The target was 2-isopropylmalate synthase from Enterobacteriaceae, represented by this sequence: MARIKTAPRQLLDYRTESQADGSLQLWARIQTQDGVITLQGKGNGLLSAAADAIKSRFALTLSIEDYHEHTLGRHSESRSAAYIRCIFRQGASHWGTGIDNDVSRASLQALLNALPVG

The starting minibinder had this sequence: MNSSEEEERILRLFRRIVELLESSDDDEENERRFEQLVAGFSDEVKEQFRANVLNFVAVRRRR

In silico complex, binder last:
């Protein structure tokens, strides 16, 4: 059986602050192989703020092209699954998935998992 | 066919794999079923599925 590896970028926690103009500021802490890093970004919503944070921290060109979500299991014990497709420079396309009791955390993890490995 | 149809296939497969893993804790059987489900996809796509499956397994083990 192949050794199970930890995901390369795991969301630890995040917080947001709503701005008067309706924009959202995000701070997130991410576990990586090299330690814990902090991302911060701003956008019209959670995912756009997270994308801004990722572009700044990793110097990436990315756009979110698809977002889907649904519940898993029973409604009273349900978790959320989120699926995000990102397009990077040169049109490279990657999907990521995230699963969490909190759909926002699932979505953020899905975005992290869509990023190129490395 | 076109990349939009391929992306729909990939999304449906992601949904199927996630539902399989949610319904069963049998890692050996899940790995066999995963390999059957991904057999028709490129190595690059298979690696995306494997990376996401490992995240799901890690989360379940913490419960």
């Amino acid at each position: 059986m192949a050794r199970i590896k930890t995901a390369p970028r795991q969301l630890l926690d995040y917080r947001t602050e709503s701005q008067a103009d309706g924009s959202l500021q995000l701070w997130a802490r991410i576990q990586t192989q090299d330690g814990v890093i902090t991302l911060q970004g701003k956008g019209n919503g959670l995912l756009s703020a997270a994308a801004d944070a990722i572009k700044s921290r990793f110097a990436l060109t990315l756009s979110i092209e698809d977002y889907h979500e649904h519940t898993l299991g029973r409604h009273s014990e349900s978790r959320s699954a989120a699926y995000i497709r990102c397009i990077f420079r040169q049109g490279a396309s990657h999907w990521g998935t995230g699963i969490d009791n909190d759909v926002s955390r699932a979505s953020l993890q899905a975005l992290l998992n869509a990023l190129p490995v490395g | 066919m076109n990349s939009s149809e391929e992306e729909e296939r990939i999304l449906r497969l992601f949904r199927r794999i996630v539902e399989l893993l949610e319904s069963s804790d049998d890692d050996e059987e899940n790995e066999r079923r995963f390999e059957q489900l991904v057999a028709g996809f490129s190595d690059e796509v298979k690696e995306q599925f494997r990376a996401n499956v490992l995240n799901f397994v890690a989360v379940r083990r913490r419960r």

All structures and effects on binding were predicted by computation rather than measured.

The first variant combined two swaps in the binder, S24V in a loop and V59Q in helix 3, and was expected to bind more weakly than the starting design. Neither design could be placed reliably on the target, so no contact explained the decline. The starting design remained the incumbent, the best design so far.

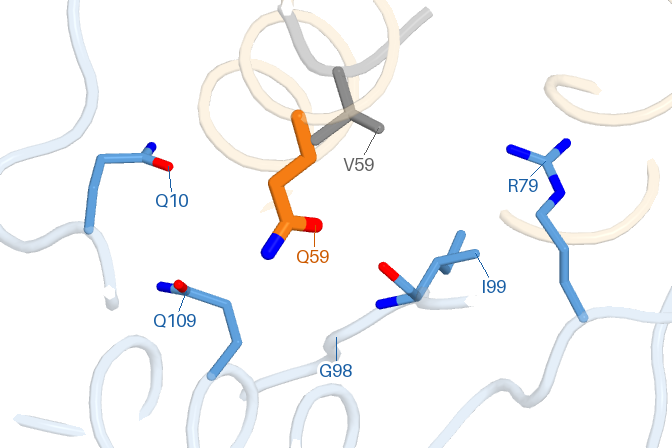
The V59Q swap with target residues R79, I99 and Q109, showing the old side chain in gray, the new one in orange and the target's residues in blue. Each close-up shows one of several predicted models, with close polar atoms joined by dashes; the discussion ignores those that don't recur across predictions.

The variant with E19Q in helix 1 and R62Y in helix 3, modelled with the target, seemed no different as a binder. Replacing these charged side chains with neutral ones left the binding mode unresolved, and neither swap was kept.

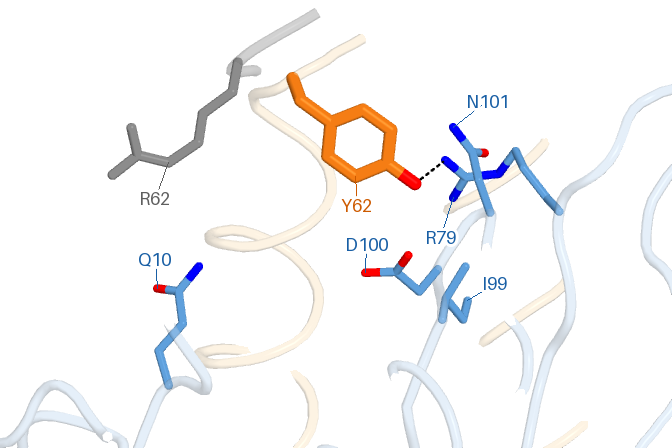
The R62Y swap with target residues Q10, R79 and I99.

For V18F in helix 1 and N55E in helix 3, computed affinity declined relative to the incumbent. With the complex still poorly defined, the loss could not be traced to either the added bulk or the added charge.

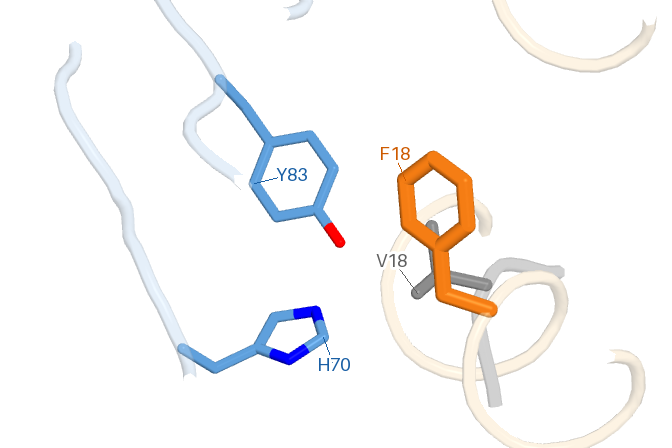
The V18F swap with target residues H70 and Y83, the old binder superimposed on the new pose.

Carrying R15E in helix 1 and N52V in helix 3, the modelled complex appeared less stable than the incumbent's. One swap reversed a charge and the other removed an amide, but there was no dependable geometry in which to interpret them.

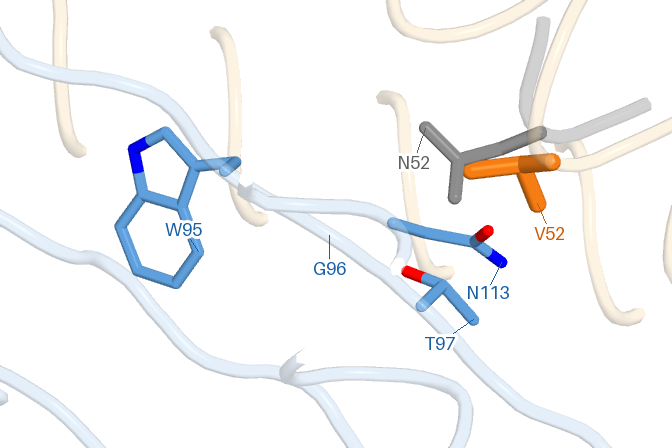
The N52V swap with target residues W95, T97 and N113.

For L54M and F56Y, both in helix 3, the prediction was essentially no change in binding. Unlike the incumbent, this variant had a defined position, with Y56 resting against target I99 and M54 grazing target I4, T6 and A7. Clearer placement did not amount to tighter predicted binding, and the swaps were dropped.

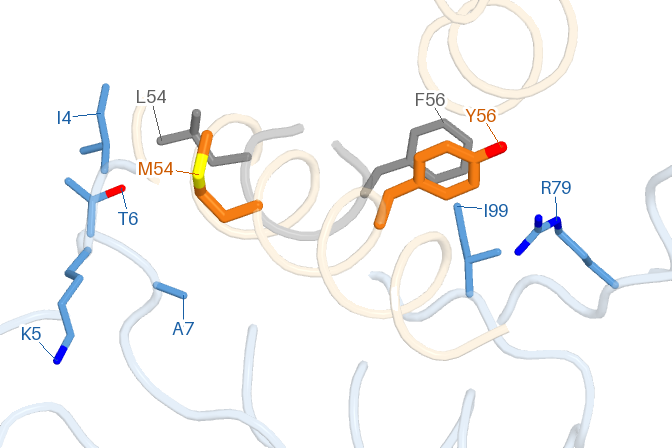
The L54M and F56Y swaps with target residues I4, T6, A7 and I99.

Together, L11R in helix 1 and R62Q in helix 3 were predicted to weaken binding. Exchanging leucine for a charged residue may have spoiled a hydrophobic surface, although no reliable contacts were available to confirm this.

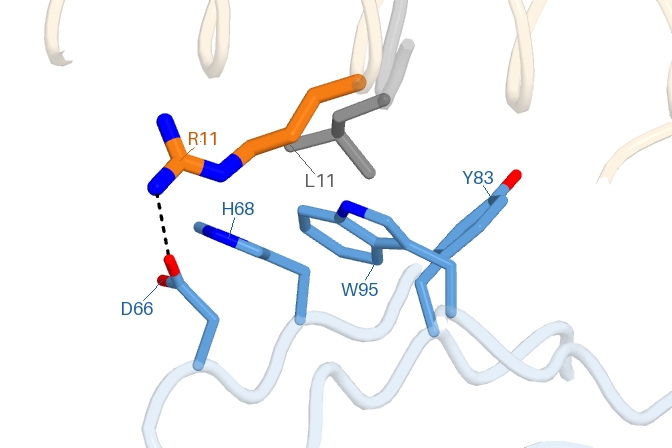
The L11R swap with target residues H68, Y83 and W95.

The variant with L11M and F14K, both in helix 1, was expected to bind less tightly than the incumbent. Methionine largely preserves hydrophobic character, whereas lysine in place of phenylalanine does not, but the uncertain placement left the cause open.

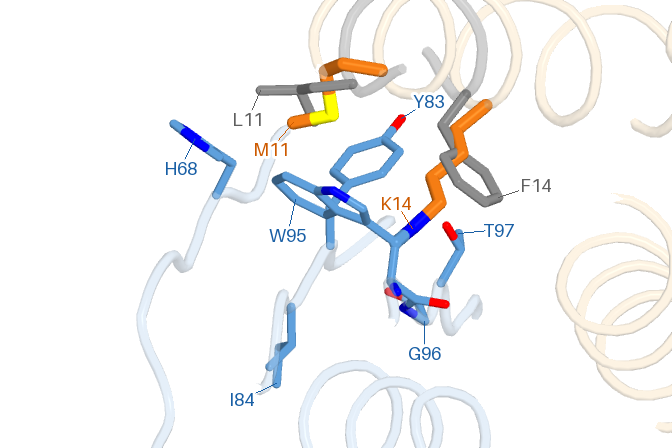
The L11M and F14K swaps with target residues H68, Y83, W95 and T97.

Modelled with the target, the variant with F14R in helix 1 and F56Q in helix 3 seemed a weaker binder. It too lacked a settled orientation. A positive charge at binder position 14 had again accompanied a decline, suggesting a preference for a nonpolar residue, though neither variant isolated it.

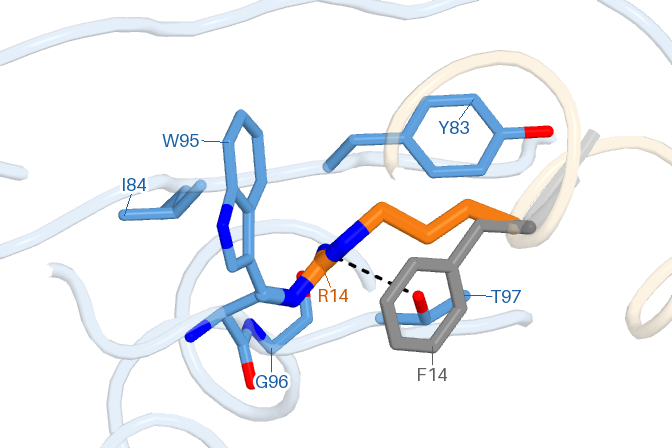
The F14R swap with target residues Y83, W95 and T97.

With E22D in helix 1 and D27Y in helix 2, computed affinity was on par with the incumbent's. Here the binder could be placed: D22 lay against target L72 and formed a salt bridge with target R79, while Y27 made no lasting contact. The starting design was retained.

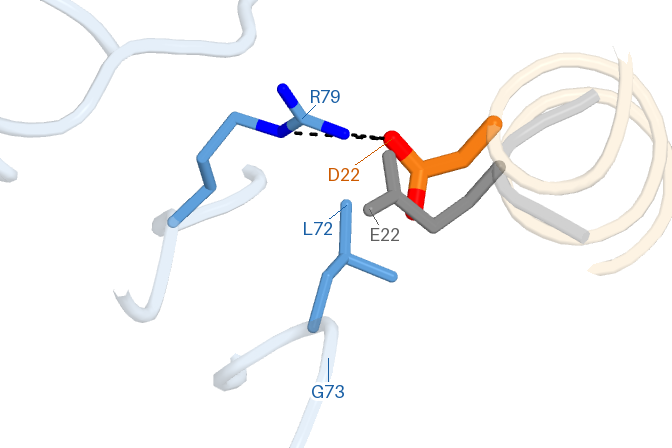
The E22D swap with target residues L72, G73 and R79.

Carrying V53K and F56L in helix 3, the modelled complex appeared more stable than the incumbent's. The binder now had a defined position, in which L56 lay across target strand residues T97, G98 and I99 and K53 did not consistently reach the target. Leucine may have fitted this surface better than phenylalanine, but an indirect contribution from the lysine could not be excluded. This variant became the incumbent.

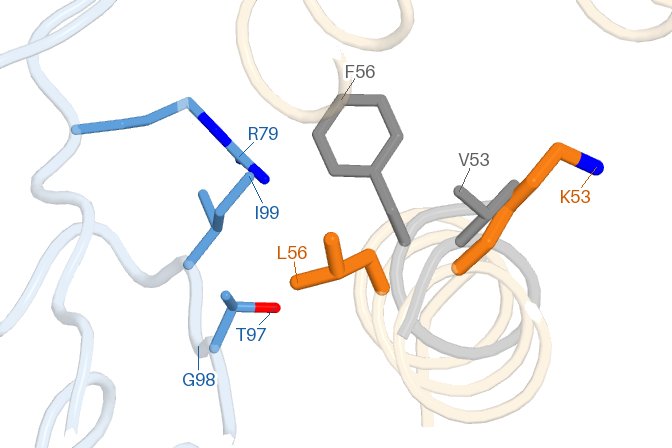
The F56L and V53K swaps with target residues T97, G98 and I99.

For F14L in helix 1 and N55Y in helix 3, the prediction was far better binding. L14 kept the phenylalanine's contacts with target Y83 and W95 but gave up T97. N55 had touched target A7 and hydrogen-bonded to N113; Y55 lost that bond but packed against A7, T97, G98, Q109 and N113, and hydrogen-bonded to the backbone of I99. Tyrosine plausibly suited the site because a ring can lie close over glycine while its hydroxyl reaches the main chain.

Elsewhere, binder V59 and R63 gained contact with target I99 and R79, while binder V18, N52 and L56 lost contact with target I99, G96 and G98, respectively. The gain could not be assigned to either swap alone, and both were carried forward.

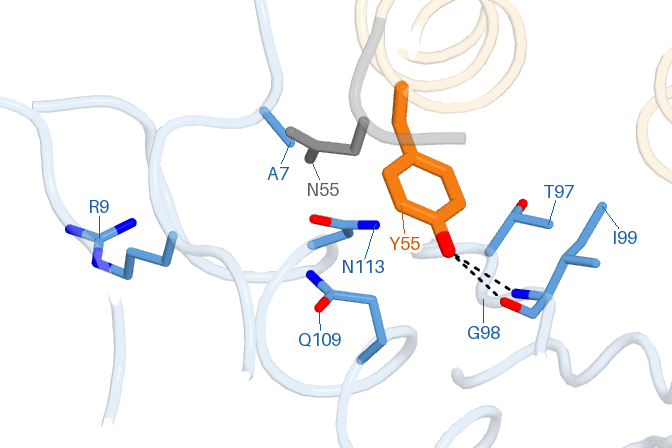
The N55Y swap with target residues A7, T97, G98, I99, Q109 and N113.

The swaps V18N and Y55H were predicted to weaken binding greatly. In the incumbent, V18 had packed against target L72 and Y83, and Y55 had spanned a target strand and helix. With asparagine and histidine in their places, the binder could no longer be positioned reliably, perhaps because both helices lost nonpolar packing at once.

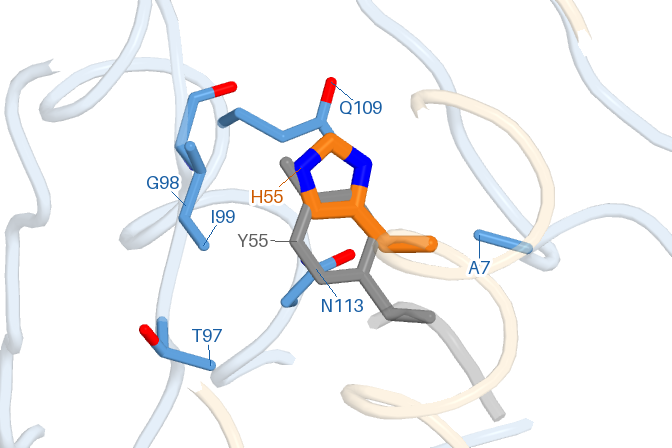
The Y55H swap with target residues T97, G98, I99 and N113.

The variant with Y55F and R62K was expected to bind more weakly than the incumbent. F55 retained only target Q109 and N113 and, lacking the hydroxyl, made no bond to the I99 backbone. Binder V59 also lost target I99. K62 hydrogen-bonded to target Q10, which arginine had only brushed, and binder N52 and L56 picked up target G96 and T97, respectively. These gains apparently did not compensate, which suggested that the hydroxyl helped to seat the ring.

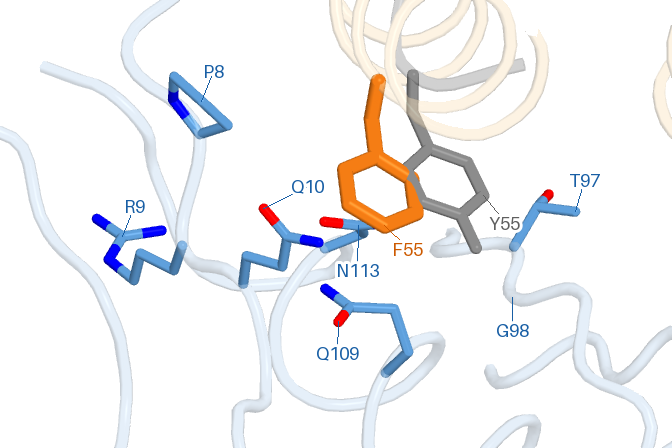
The Y55F swap with target residues T97, G98, Q109 and N113.

Modelled in the complex, the variant with R15L and E22V in helix 1 seemed a far weaker binder. R15 had lain against target H70 and Y83, of which leucine kept only Y83. E22 had packed against target L72 and formed a salt bridge with R79, whereas valine merely skimmed L72, R79 and I99. Binder R63 also lost its contact with R79. The broken charge pair and thinner packing were both plausible causes.

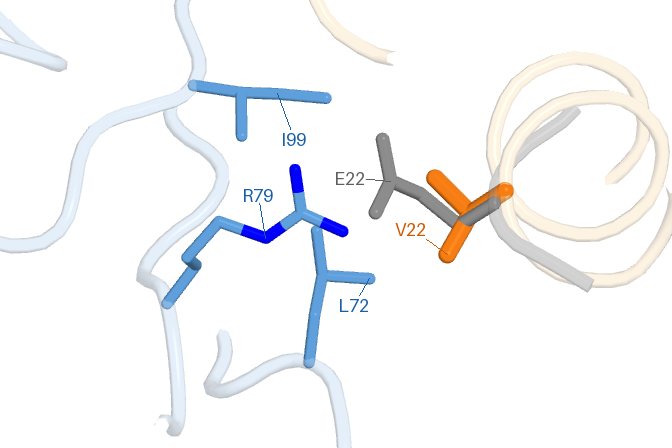
The E22V swap with target residues L72, R79 and I99.

For E22M and Y55L, computed affinity fell below the incumbent's. M22 packed against target L72, R79 and I99 but could not replace the salt bridge. L55 retained only target A7 and N113, and binder Q48 lost its hydrogen bond to the backbone of target S93. Hydrophobic contact alone seemed an inadequate substitute for these polar interactions.

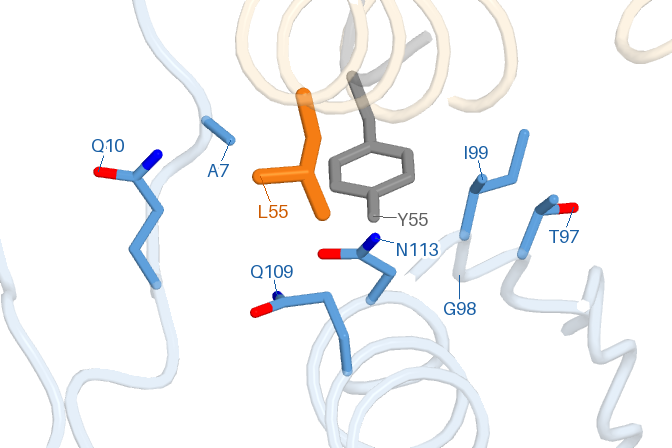
The Y55L swap with target residues A7, T97, I99 and N113.

Carrying R15K and N52Q, the predicted complex appeared more stable than the incumbent's. K15 preserved the contacts with target H70 and Y83. Like the asparagine, Q52 hydrogen-bonded to the backbone of target W95 and T97; it gave up a further bond to T97, but added one to N113 and packed against G96. Its longer reach may have helped, though the lysine could also have contributed. Both swaps entered the incumbent.

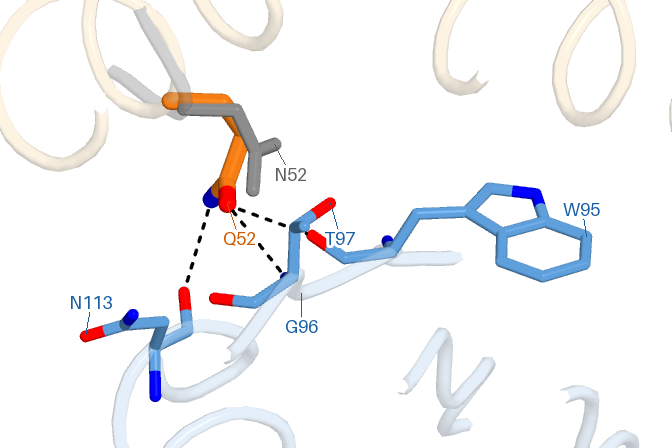
The N52Q swap with target residues W95, G96, T97 and N113.

For E22D and Q52A, the prediction was better binding. D22 kept the salt bridge with target R79 but no longer packed against L72, and A52 surrendered the glutamine's hydrogen bonds for a glancing contact with target T97. Binder R63 ceased to pack against target R79, possibly easing repulsion between like charges. These changes were mostly losses and did not readily explain the improvement. The variant became the incumbent.

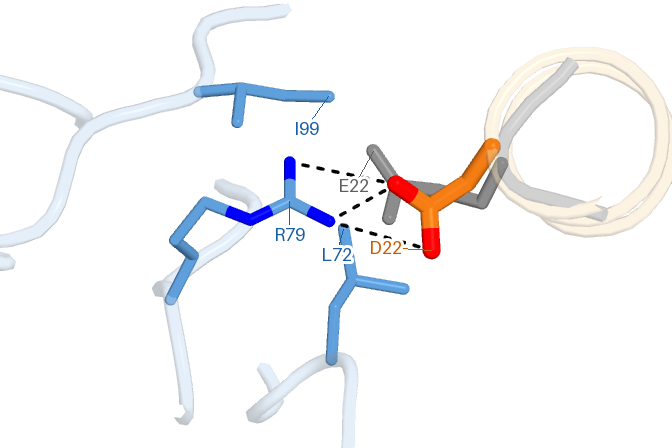
The E22D swap with target residues L72, R79 and I99.

Together, E28P in helix 2 and A58R in helix 3 were predicted to weaken binding sharply. Neither position made persistent contact with the target before or after, yet the binder adopted a different pose. Proline can disrupt a helix, so an indirect structural effect was possible, though unproven.

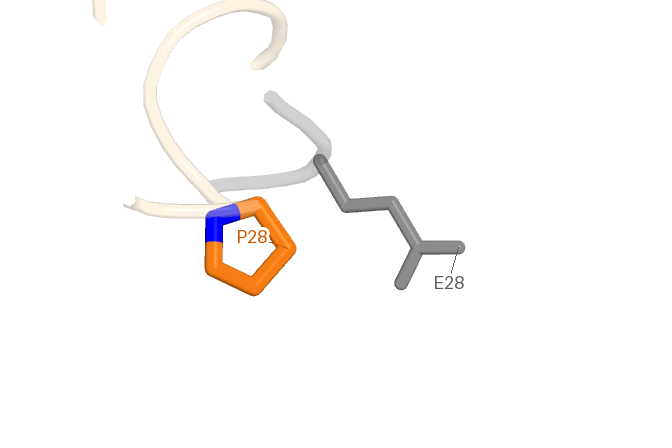
The E28P swap, with the old binder superimposed on the new pose and no target residue near enough to be drawn.

The variant with A52Q and V59L in helix 3 was expected to bind far more weakly than the incumbent. Q52 regained its hydrogen bonds to the backbone of target W95 and T97 and its contact with G96, while L59 reached target I99, where valine had no longer made a lasting contact. These added contacts did not explain the decline. Because glutamine had been accommodated earlier, the leucine or the combination may have been responsible.

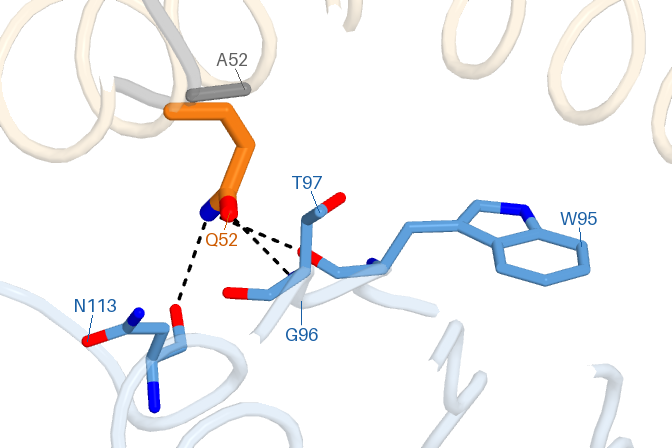
The A52Q swap with target residues W95, G96, T97 and N113.

The best design overall, predicted to bind far better than the start and with a confidently modelled interface, carried F14L, R15K, E22D, N52A, V53K, N55Y and F56L: MNSSEEEERILRLLKRIVELLDSSDDDEENERRFEQLVAGFSDEVKEQFRAAKLYLVAVRRRR

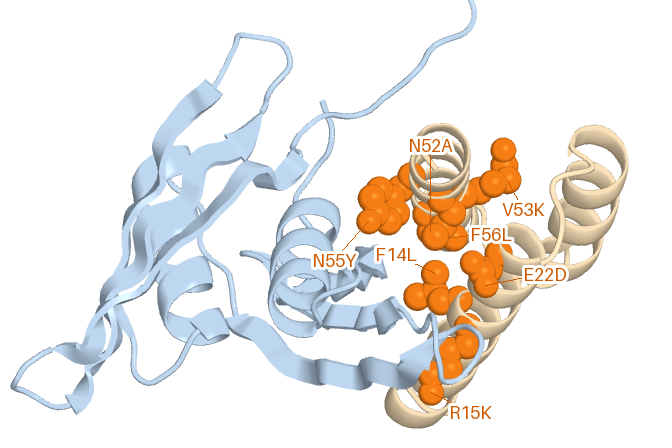
The whole final complex, with the target in pale blue, the binder in pale orange and the side chains that differ from the start as orange spheres.

Because swaps came in pairs, preferences at single positions remained inferences. In binder helix 1, the predictions favored aliphatic residues at I10, L11, L14 and V18, which together covered target H68, L72, Y83 and W95. Charged residues bordered this patch: K15 lay against target H70 and Y83, an acid at position 22 paired with target R79, and E7, never varied, packed against target R85 and hydrogen-bonded to S93 and W95. In helix 3, the predictions favored tyrosine at position 55, for its broad packing and its bond to the target I99 backbone, and leucine at 56 against I99. The unvaried binder Q48 bonded to the backbone of target S93 and W95, and alanine sufficed at binder position 52. The predictions argued against positive charges at binder positions 11 and 14, a polar or bulky residue at 18, a nonpolar one at 22, replacing Y55, and the pairing of P28 with R58 or of Q52 with L59.